Student: The target is the regulatory protein GemA, or possibly one domain of it: MSRLLNKKANLIRLIHIAKQQVGMSEGEYRTLLATVSRGKTSSKDLTAEQLETVLRHMKAQGFEVSQSPSRAEEWQGFATQYDKLRDLWKKLYAEGKVRHNTDHALHSFCAKHGGETWRENGNIQSRLIERLKNWLSRD

The starting design is a 76-residue minibinder: SEAEEERDERRLRAMLRELFDLIDQYMEVFRKAKAESDDEKFRELERKLDELDDQIEKLSREISEFREMIEEKRAQ

Predicted starting complex, target first:
């Protein structure tokens, strides 16, 4: 009679498949492991429950990509939304609320508050636009 | 072309969605197999896990090949 299946070995295998296919860098992966396990950077050192959590995070990252608007809608919205972000950033700079009126500064802000995929996600850009509008209007 | 890039990215998103759906199915069947005490039902669940493994591996290879094709287009 066979012994029950090796849960950790299967989870680690699935995680490596997911990591590859969502395009997660090795650094992003190590950071995710450390975040879930409070410091461990090798999947072998995580518990099965922690490995399931890692896989859920990878699914959420991949799921947001699969739930994104079509490229055409995202392109049109991105062009419009990105121009709106630049306009709002320029206004914040003019009011002294941000230190630098550069694309680098804007992109850093957007990545910090919207995540690394902000540029390809129209829903994230909408939230960033509302965030900047609210910031601008607080005076 | 932008239309071709849009179609390629939509296909990639669909493949990734399918991959995670298969992974979810695998984890659900795995949970059922660990809780199953009947030998015949356990063996049936074990066969299902093997089928899901094959599907996941096949789809993963297809995704990797598709990504390589996209990268080759961008390099031209």
């Amino acid at each position: 009679m066979s012994r029950l299946l090796n849960k950790k070995a299967n989870l680690i295998r699935l995680i490596h498949i997911a990591k590859q296919q969502v395009g997660m860098s090795e650094g992003e992966y190590r950071t995710l492991l450390a975040t879930v396990s409070r410091g461990k950077t090798s999947s072998k050192d995580l518990t099965a429950e922690q490995l399931e959590t890692v896989l859920r995070h990878m699914k959420a990252q991949g799921f947001e990509v699969s739930q994104s608007p079509s490229r055409a809608e995202e392109w049109q919205g991105f062009a419009t939304q990105y121009d709106k972000l630049r306009d709002l950033w320029k206004k914040l700079y003019a009011e002294g609320k941000v230190r630098h009126n550069t694309d680098h500064a804007l992109h850093s802000f957007c990545a910090k508050h919207g995540g690394e995929t902000w540029r390809e996600n129209g829903n994230i850009q909408s939230r960033l636009i509302e965030r900047l509008k609210n910031w601008l209007s607080r005076d | 072309s932008e239309a071709e890039e849009e179609r390629d990215e939509r296909r990639l998103r669909a493949m990734l969605r399918e991959l995670f759906d298969l992974i979810d199915q695998y984890m659900e069947v795995f949970r059922k197999a660990k809780a199953e005490s009947d030998d015949e039902k356990f063996r049936e669940l074990e066969r299902k896990l093997d089928e899901l493994d094959d599907q996941i591996e096949k789809l993963s290879r297809e995704i990797s090949e598709f990504r390589e094709m996209i990268e080759e287009k961008r390099a031209q």

How does it sit?

Tutor: All structures and binding outcomes here are computed from models of the complex, not measured. The binder lays two helices against GemA. On the first, F20, I23, Y26 and M27 meet a hydrophobic surface that includes target L11, L14, V22 and L55. On the second, D53 and E57 pair with target R13, while S60, S64 and R67 hydrogen-bond to target Q21. This is our template until a mutant scores above it.

Student: Binder I23 rests against target L14 and L55, and L49 has no steady partner. What do I23L and L49F do together?

Tutor: Predicted affinity falls. F49 reaches target R3, L4 and N10, and salt bridges to target R3 appear, but L23 loses target L55. That loss may outweigh the gains, though neither mutation is isolated.

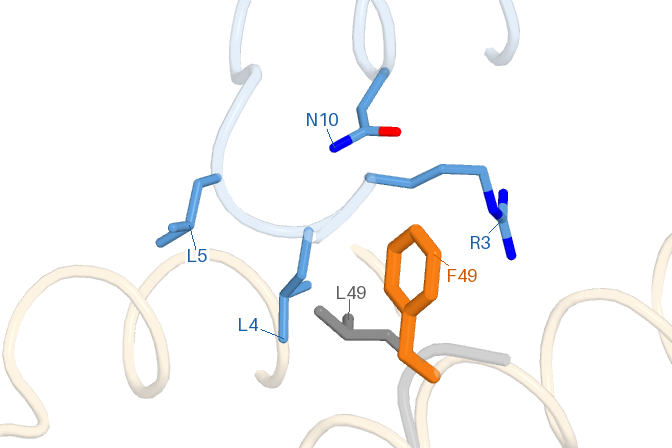
L49F, with the old side chain gray, the new one orange, and target R3, L4, L5 and N10 blue. Each close-up shows one of several predicted models, with close polar atoms joined by dashes; some don't hold up in repeat predictions, and the text doesn't count them.

Student: Binder F30 touches target L5 and K7, and I56 touches target I17. What about F30I with I56D?

Tutor: This mutant scores far below the template, and the model finds no reliable placement for it. A charge beside hydrophobic target I17 is plausibly costly, but F30I could contribute too.

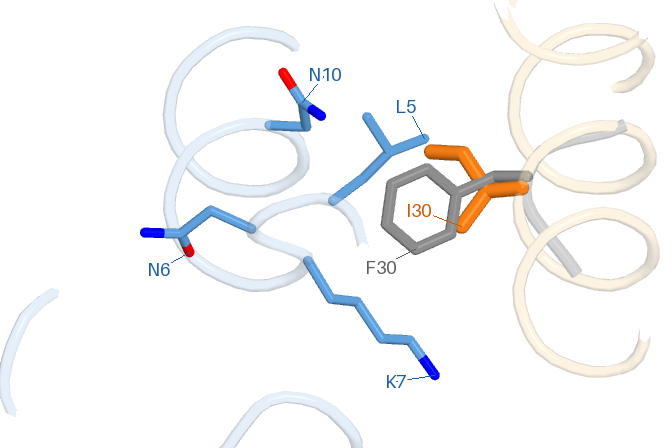
F30I laid onto the earlier pose, near target L5, N6, K7 and N10.

Student: D53M replaces a binder aspartate that forms a salt bridge with target R13. How does it fare?

Tutor: It is predicted to bind more tightly and becomes the template. The pose shifts, and M53 lies against target N10, R13 and L14. Methionine's flexible, nonpolar chain probably covers this patch better than a short acid can.

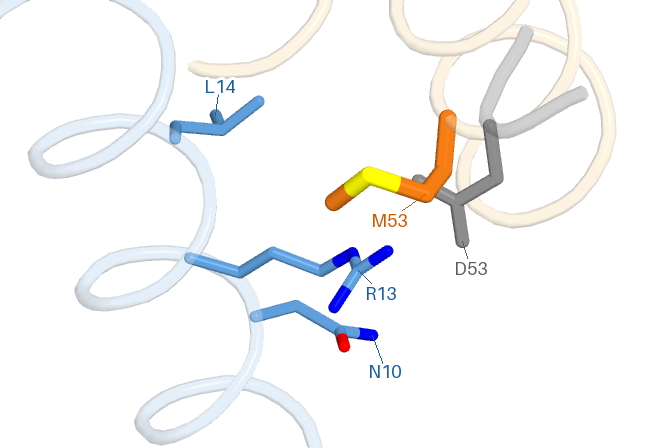
D53M beside target N10, R13 and L14.

Student: Binder F42 now contacts target R3 and L4, and I56 contacts target L14 and I17. And F42L with I56M?

Tutor: The pair is expected to be a weaker binder. In a shifted pose, L42 keeps only target R3 and M56 only target L14. Either lost hydrophobic contact could be responsible.

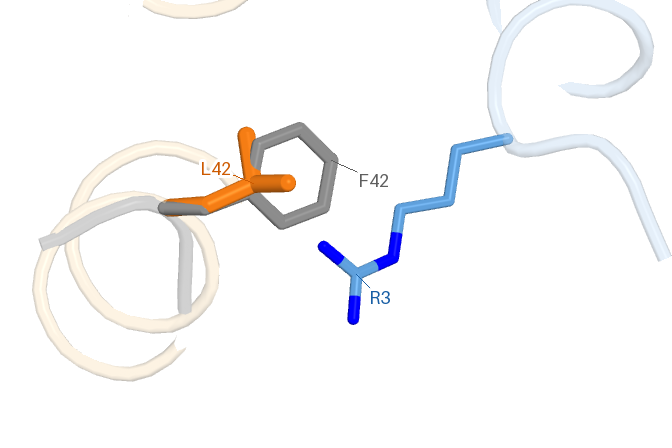
F42L near target R3, with the old binder laid onto the new pose.

Student: What happens with F20A? That ring, on the first helix, sits against target A18, V22 and K59.

Tutor: Predicted affinity drops. The binder shifts, and A20 touches target F63 instead. A methyl group presumably cannot fill the space the ring occupied.

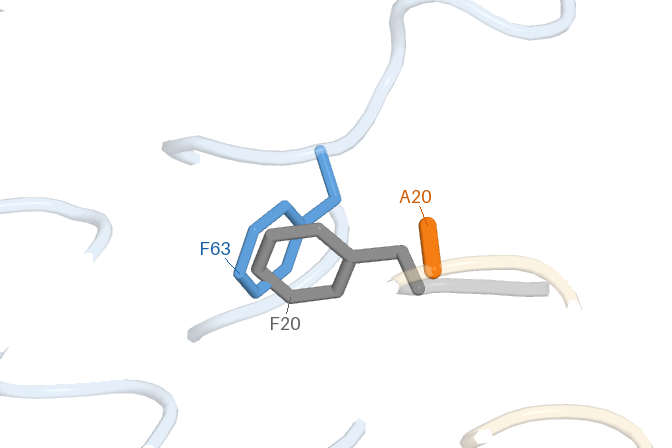
F20A near target F63, with the old binder laid onto the new pose.

Student: Binder L16, a turn away, only grazes target Q21. What does L16A do?

Tutor: By the model, it is less likely to bind. A16 brushes target S66, while binder S60 and S64 lose hydrogen bonds to target Q21. Leucine's bulk may help hold that polar cluster in place.

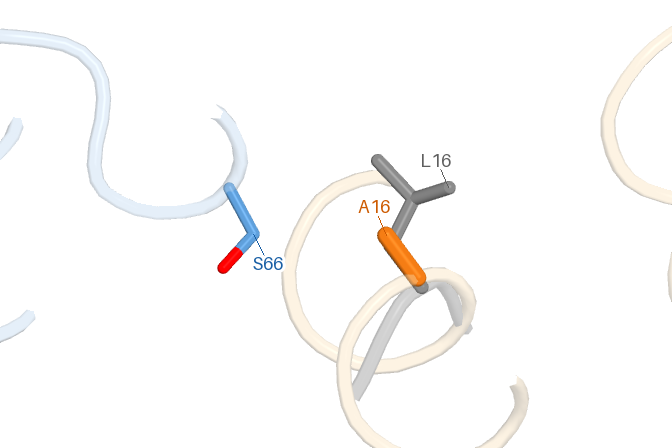
L16A near target S66, with the old binder laid onto the new pose.

Student: And L16I, at the same light contact with target Q21?

Tutor: It scores about level with the template, so L16 stays. I16 skims target Q21 and G62. Together with the alanine result, this suggests size matters more here than branching.

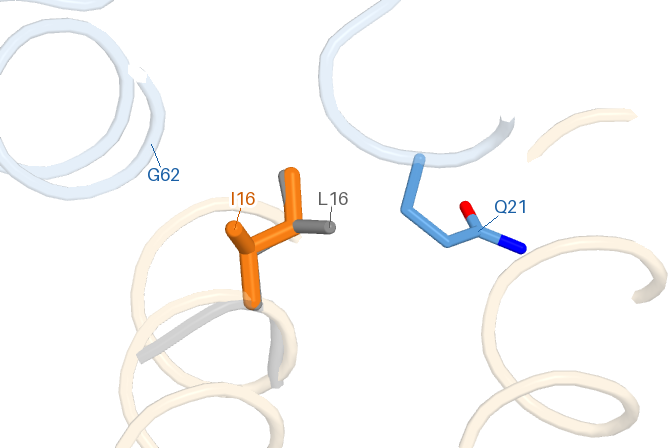
L16I near target Q21 and G62, with the old binder laid onto the new pose.

Student: Binder K34 leans on target L4, and R67 hydrogen-bonds to target Q21, including its backbone. What about K34E with R67K?

Tutor: Predicted affinity rises, and both mutations enter the template. The new residues keep those contacts, and binder L16 settles against target Q21. Glutamate may suit the target's basic N-terminal stretch, but the credit cannot be divided.

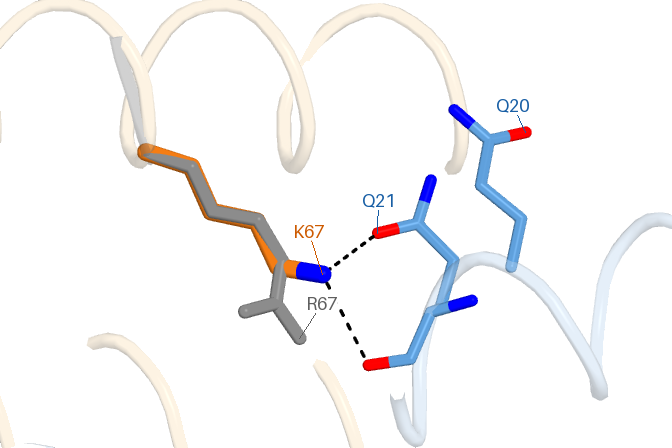
R67K near target Q20 and Q21, with the old binder laid onto the new pose.

Student: Binder R17 lies against target F63. How does R17V compare?

Tutor: Predicted binding is essentially unchanged. V17 has no steady partner, and binder M53 loses target N10, so both contacts seem dispensable. R17 stays.

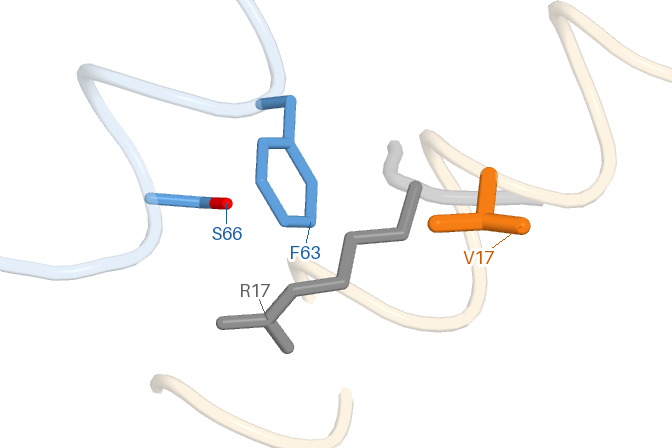
R17V near target F63 and S66.

Student: Binder F20 contacts target A18, V22, M58 and K59, whereas E71 has no lasting contact. What of F20M with E71A?

Tutor: This mutant is predicted to bind more weakly. M20 retains only target K59, and A71 also lacks a partner. E71A is not ruled out, but losing the ring is the likelier cause, consistent with F20A.

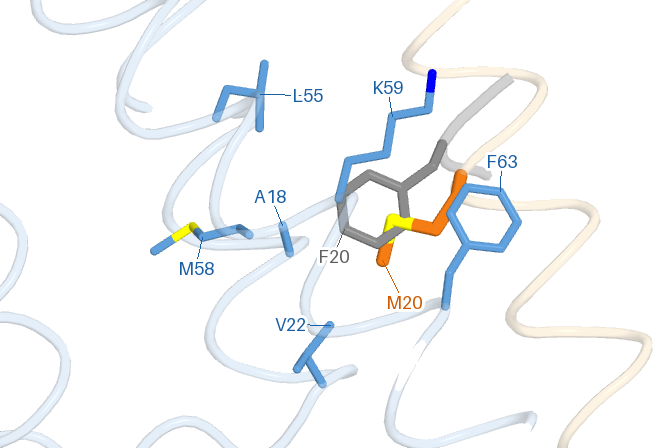
F20M among target A18, V22, L55, M58, K59 and F63.

Student: Binder F30 now touches target L4, K7, K8, L11 and A48. What does F30S do?

Tutor: It is expected to be a stronger binder and takes over as the template. S30 only brushes target L4 and K7, but binder E34 gains a hydrogen bond to target S2, and binder L49 meets target L4. Removing bulk may let the target's N-terminus nestle closer.

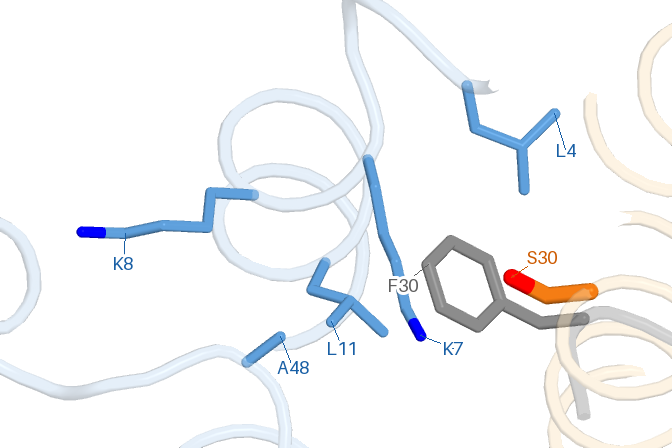
F30S near target L4, K7, K8, L11 and A48.

Student: Binder S64, on the second helix, hydrogen-bonds to target Q20 and Q21. And S64N?

Tutor: It scores much the same, so S64 remains. Asparagine bonds to both glutamines too, apparently doing the same job.

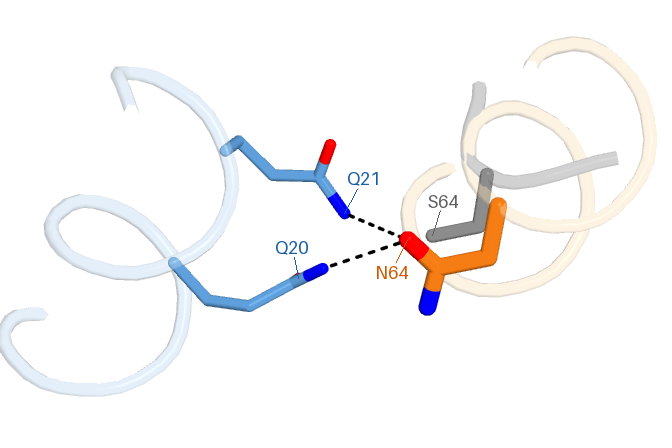
S64N beside target Q20 and Q21.

Student: What about R17V on this template, where the arginine still meets target F63?

Tutor: Predicted affinity holds steady. This time V17 touches target F63, while binder R31 loses its salt bridge to target E52, seemingly at little cost. The template stands.

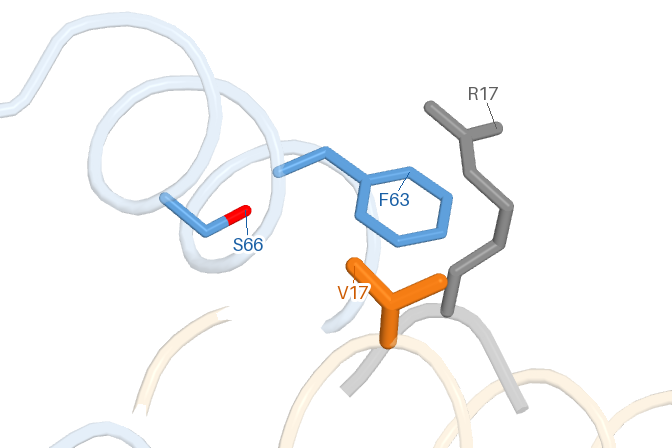
R17V with target F63 and S66.

Student: Binder I63 rests against target Q21. How does I63L fare?

Tutor: The model finds it about as likely to bind, and I63 is kept. Leucine makes the same contact, so either shape seems to fit.

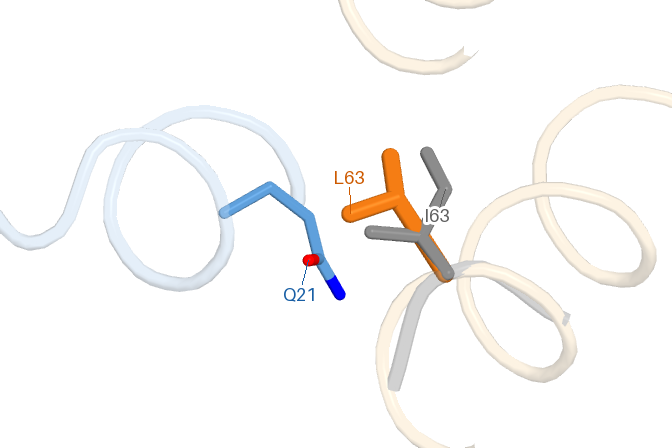
I63L near target Q21, with the old binder laid onto the new pose.

Student: E9R reverses the charge of a binder residue touching target P69. What follows?

Tutor: Predicted affinity hardly moves, and E9 stays. R9 finds no regular partner, and binder R17 leaves target F63. This edge of the interface probably contributes little.

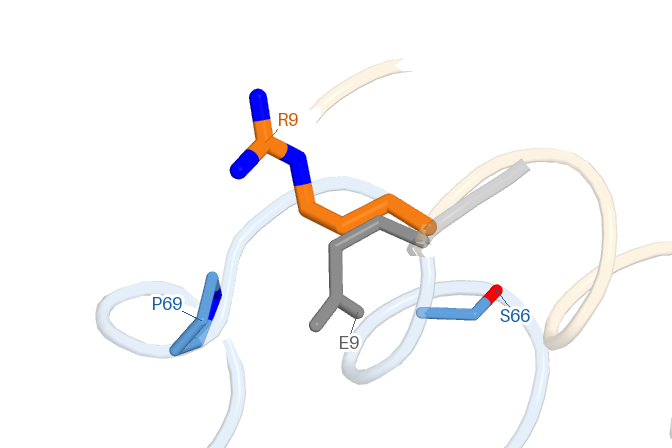
E9R near target S66 and P69.

Student: Binder D39 forms a salt bridge with target R3. What does D39L do?

Tutor: It scores on a par with the template and is not adopted. L39 makes no stable contact. The bridge may be worth little because water competes for both charges.

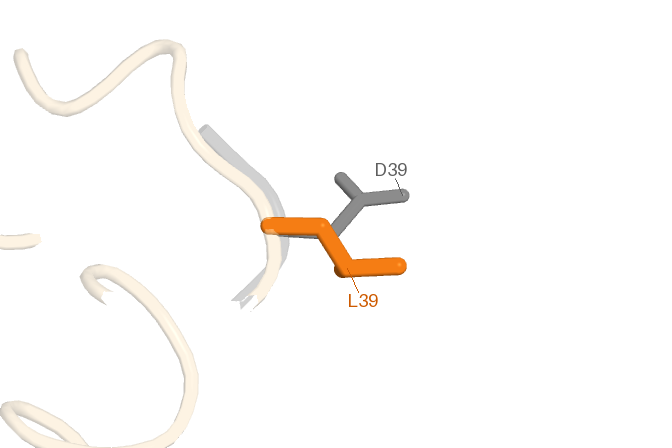
D39L, with the old binder laid onto the new pose and no target residue close enough to draw.

Student: The binder's own R13 touches target S66 and Q67, hydrogen-bonding to the former's backbone, and binder S64 bonds to target Q20 and Q21. And R13E with S64D?

Tutor: The pair is predicted to bind about as tightly, leaving the template as it is. E13 merely grazes target F63, while D64 keeps both glutamine partners. The arginine's contacts look optional, unless the mutations offset each other.

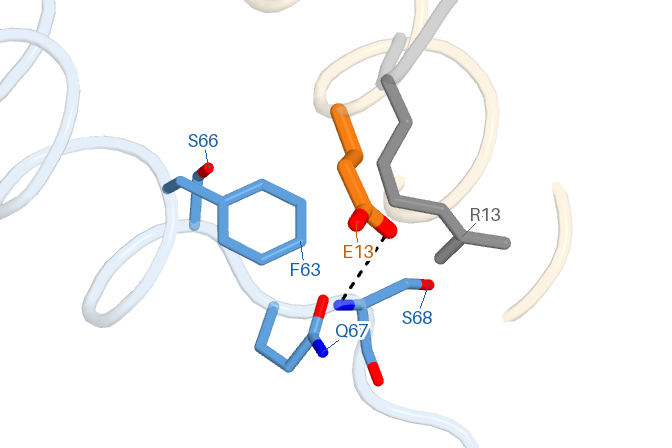
R13E near target F63, S66, Q67 and S68.

Student: What about R17K with D39S, at the binder residues meeting target F63 and R3, respectively?

Tutor: There is no clear change in predicted affinity, and neither is kept. K17 still touches target F63, S39 loses the salt bridge, and binder E34 no longer rests against target K7. Both mutated positions again appear tolerant.

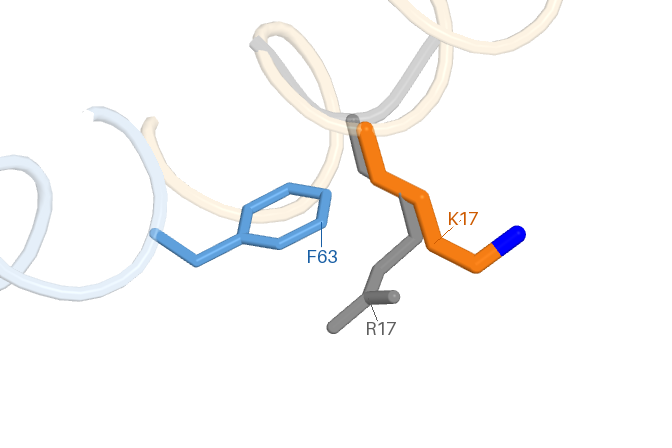
R17K beside target F63.

Student: Binder E57 forms a salt bridge with target R13. How does E57D compare?

Tutor: It scores roughly even, so E57 stays. The shorter acid still reaches target R13, which probably explains the tie, although binder R31 loses its bridge to target E52.

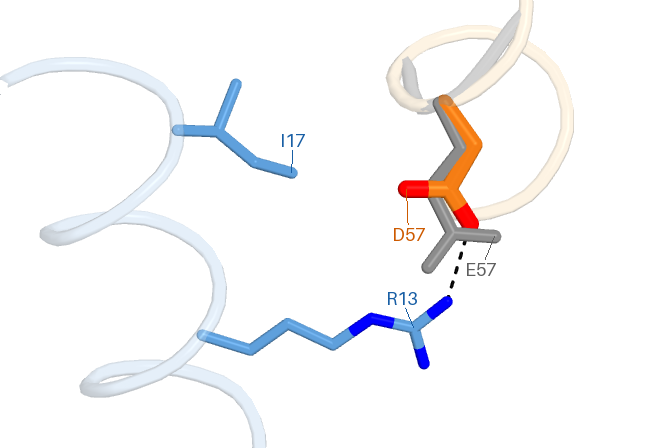
E57D near target R13 and I17, with the old binder laid onto the new pose.

Student: Which design comes out best overall?

Tutor: The template carrying F30S, K34E, D53M and R67K. It scores far above the start, and the model is confident in its interface: SEAEEERDERRLRAMLRELFDLIDQYMEVSRKAEAESDDEKFRELERKLDELMDQIEKLSREISEFKEMIEEKRAQ

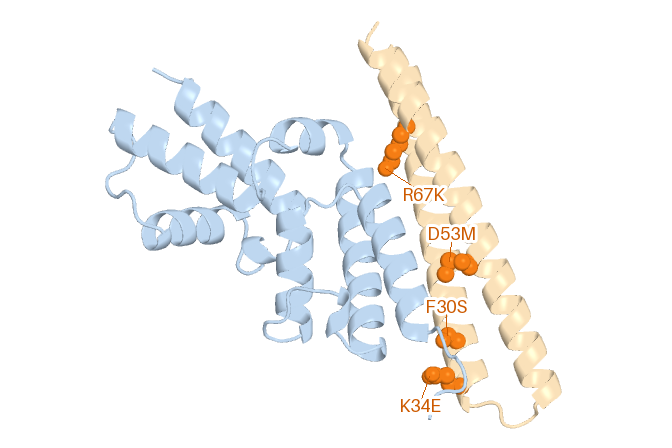
The final complex, with the target pale blue, the binder pale orange, and side chains that differ from the start as orange spheres.

Student: So what does GemA want from a binder?

Tutor: The predictions favor a hydrophobic center: phenylalanine at binder position 20 against target A18, V22, M58 and K59, and methionine at 53 against target N10, R13 and L14. Isoleucines at 23 and 56 and phenylalanine at 42 look worth keeping, though they change only in double mutants.

Around target Q21, the favored binder has leucine or isoleucine at 16 and 63, and hydrogen-bonding side chains at 60, 64 and 67. Near the target's N-terminus, serine beats phenylalanine at binder position 30, and glutamate at 34 is favored in company with lysine at 67. Either acid serves at 57, while positions 9, 17, 39 and probably 13 tolerate change.

The predictions argue against shrinking binder position 16 to alanine, giving up the ring at 20 and, less certainly, putting a charge at 56.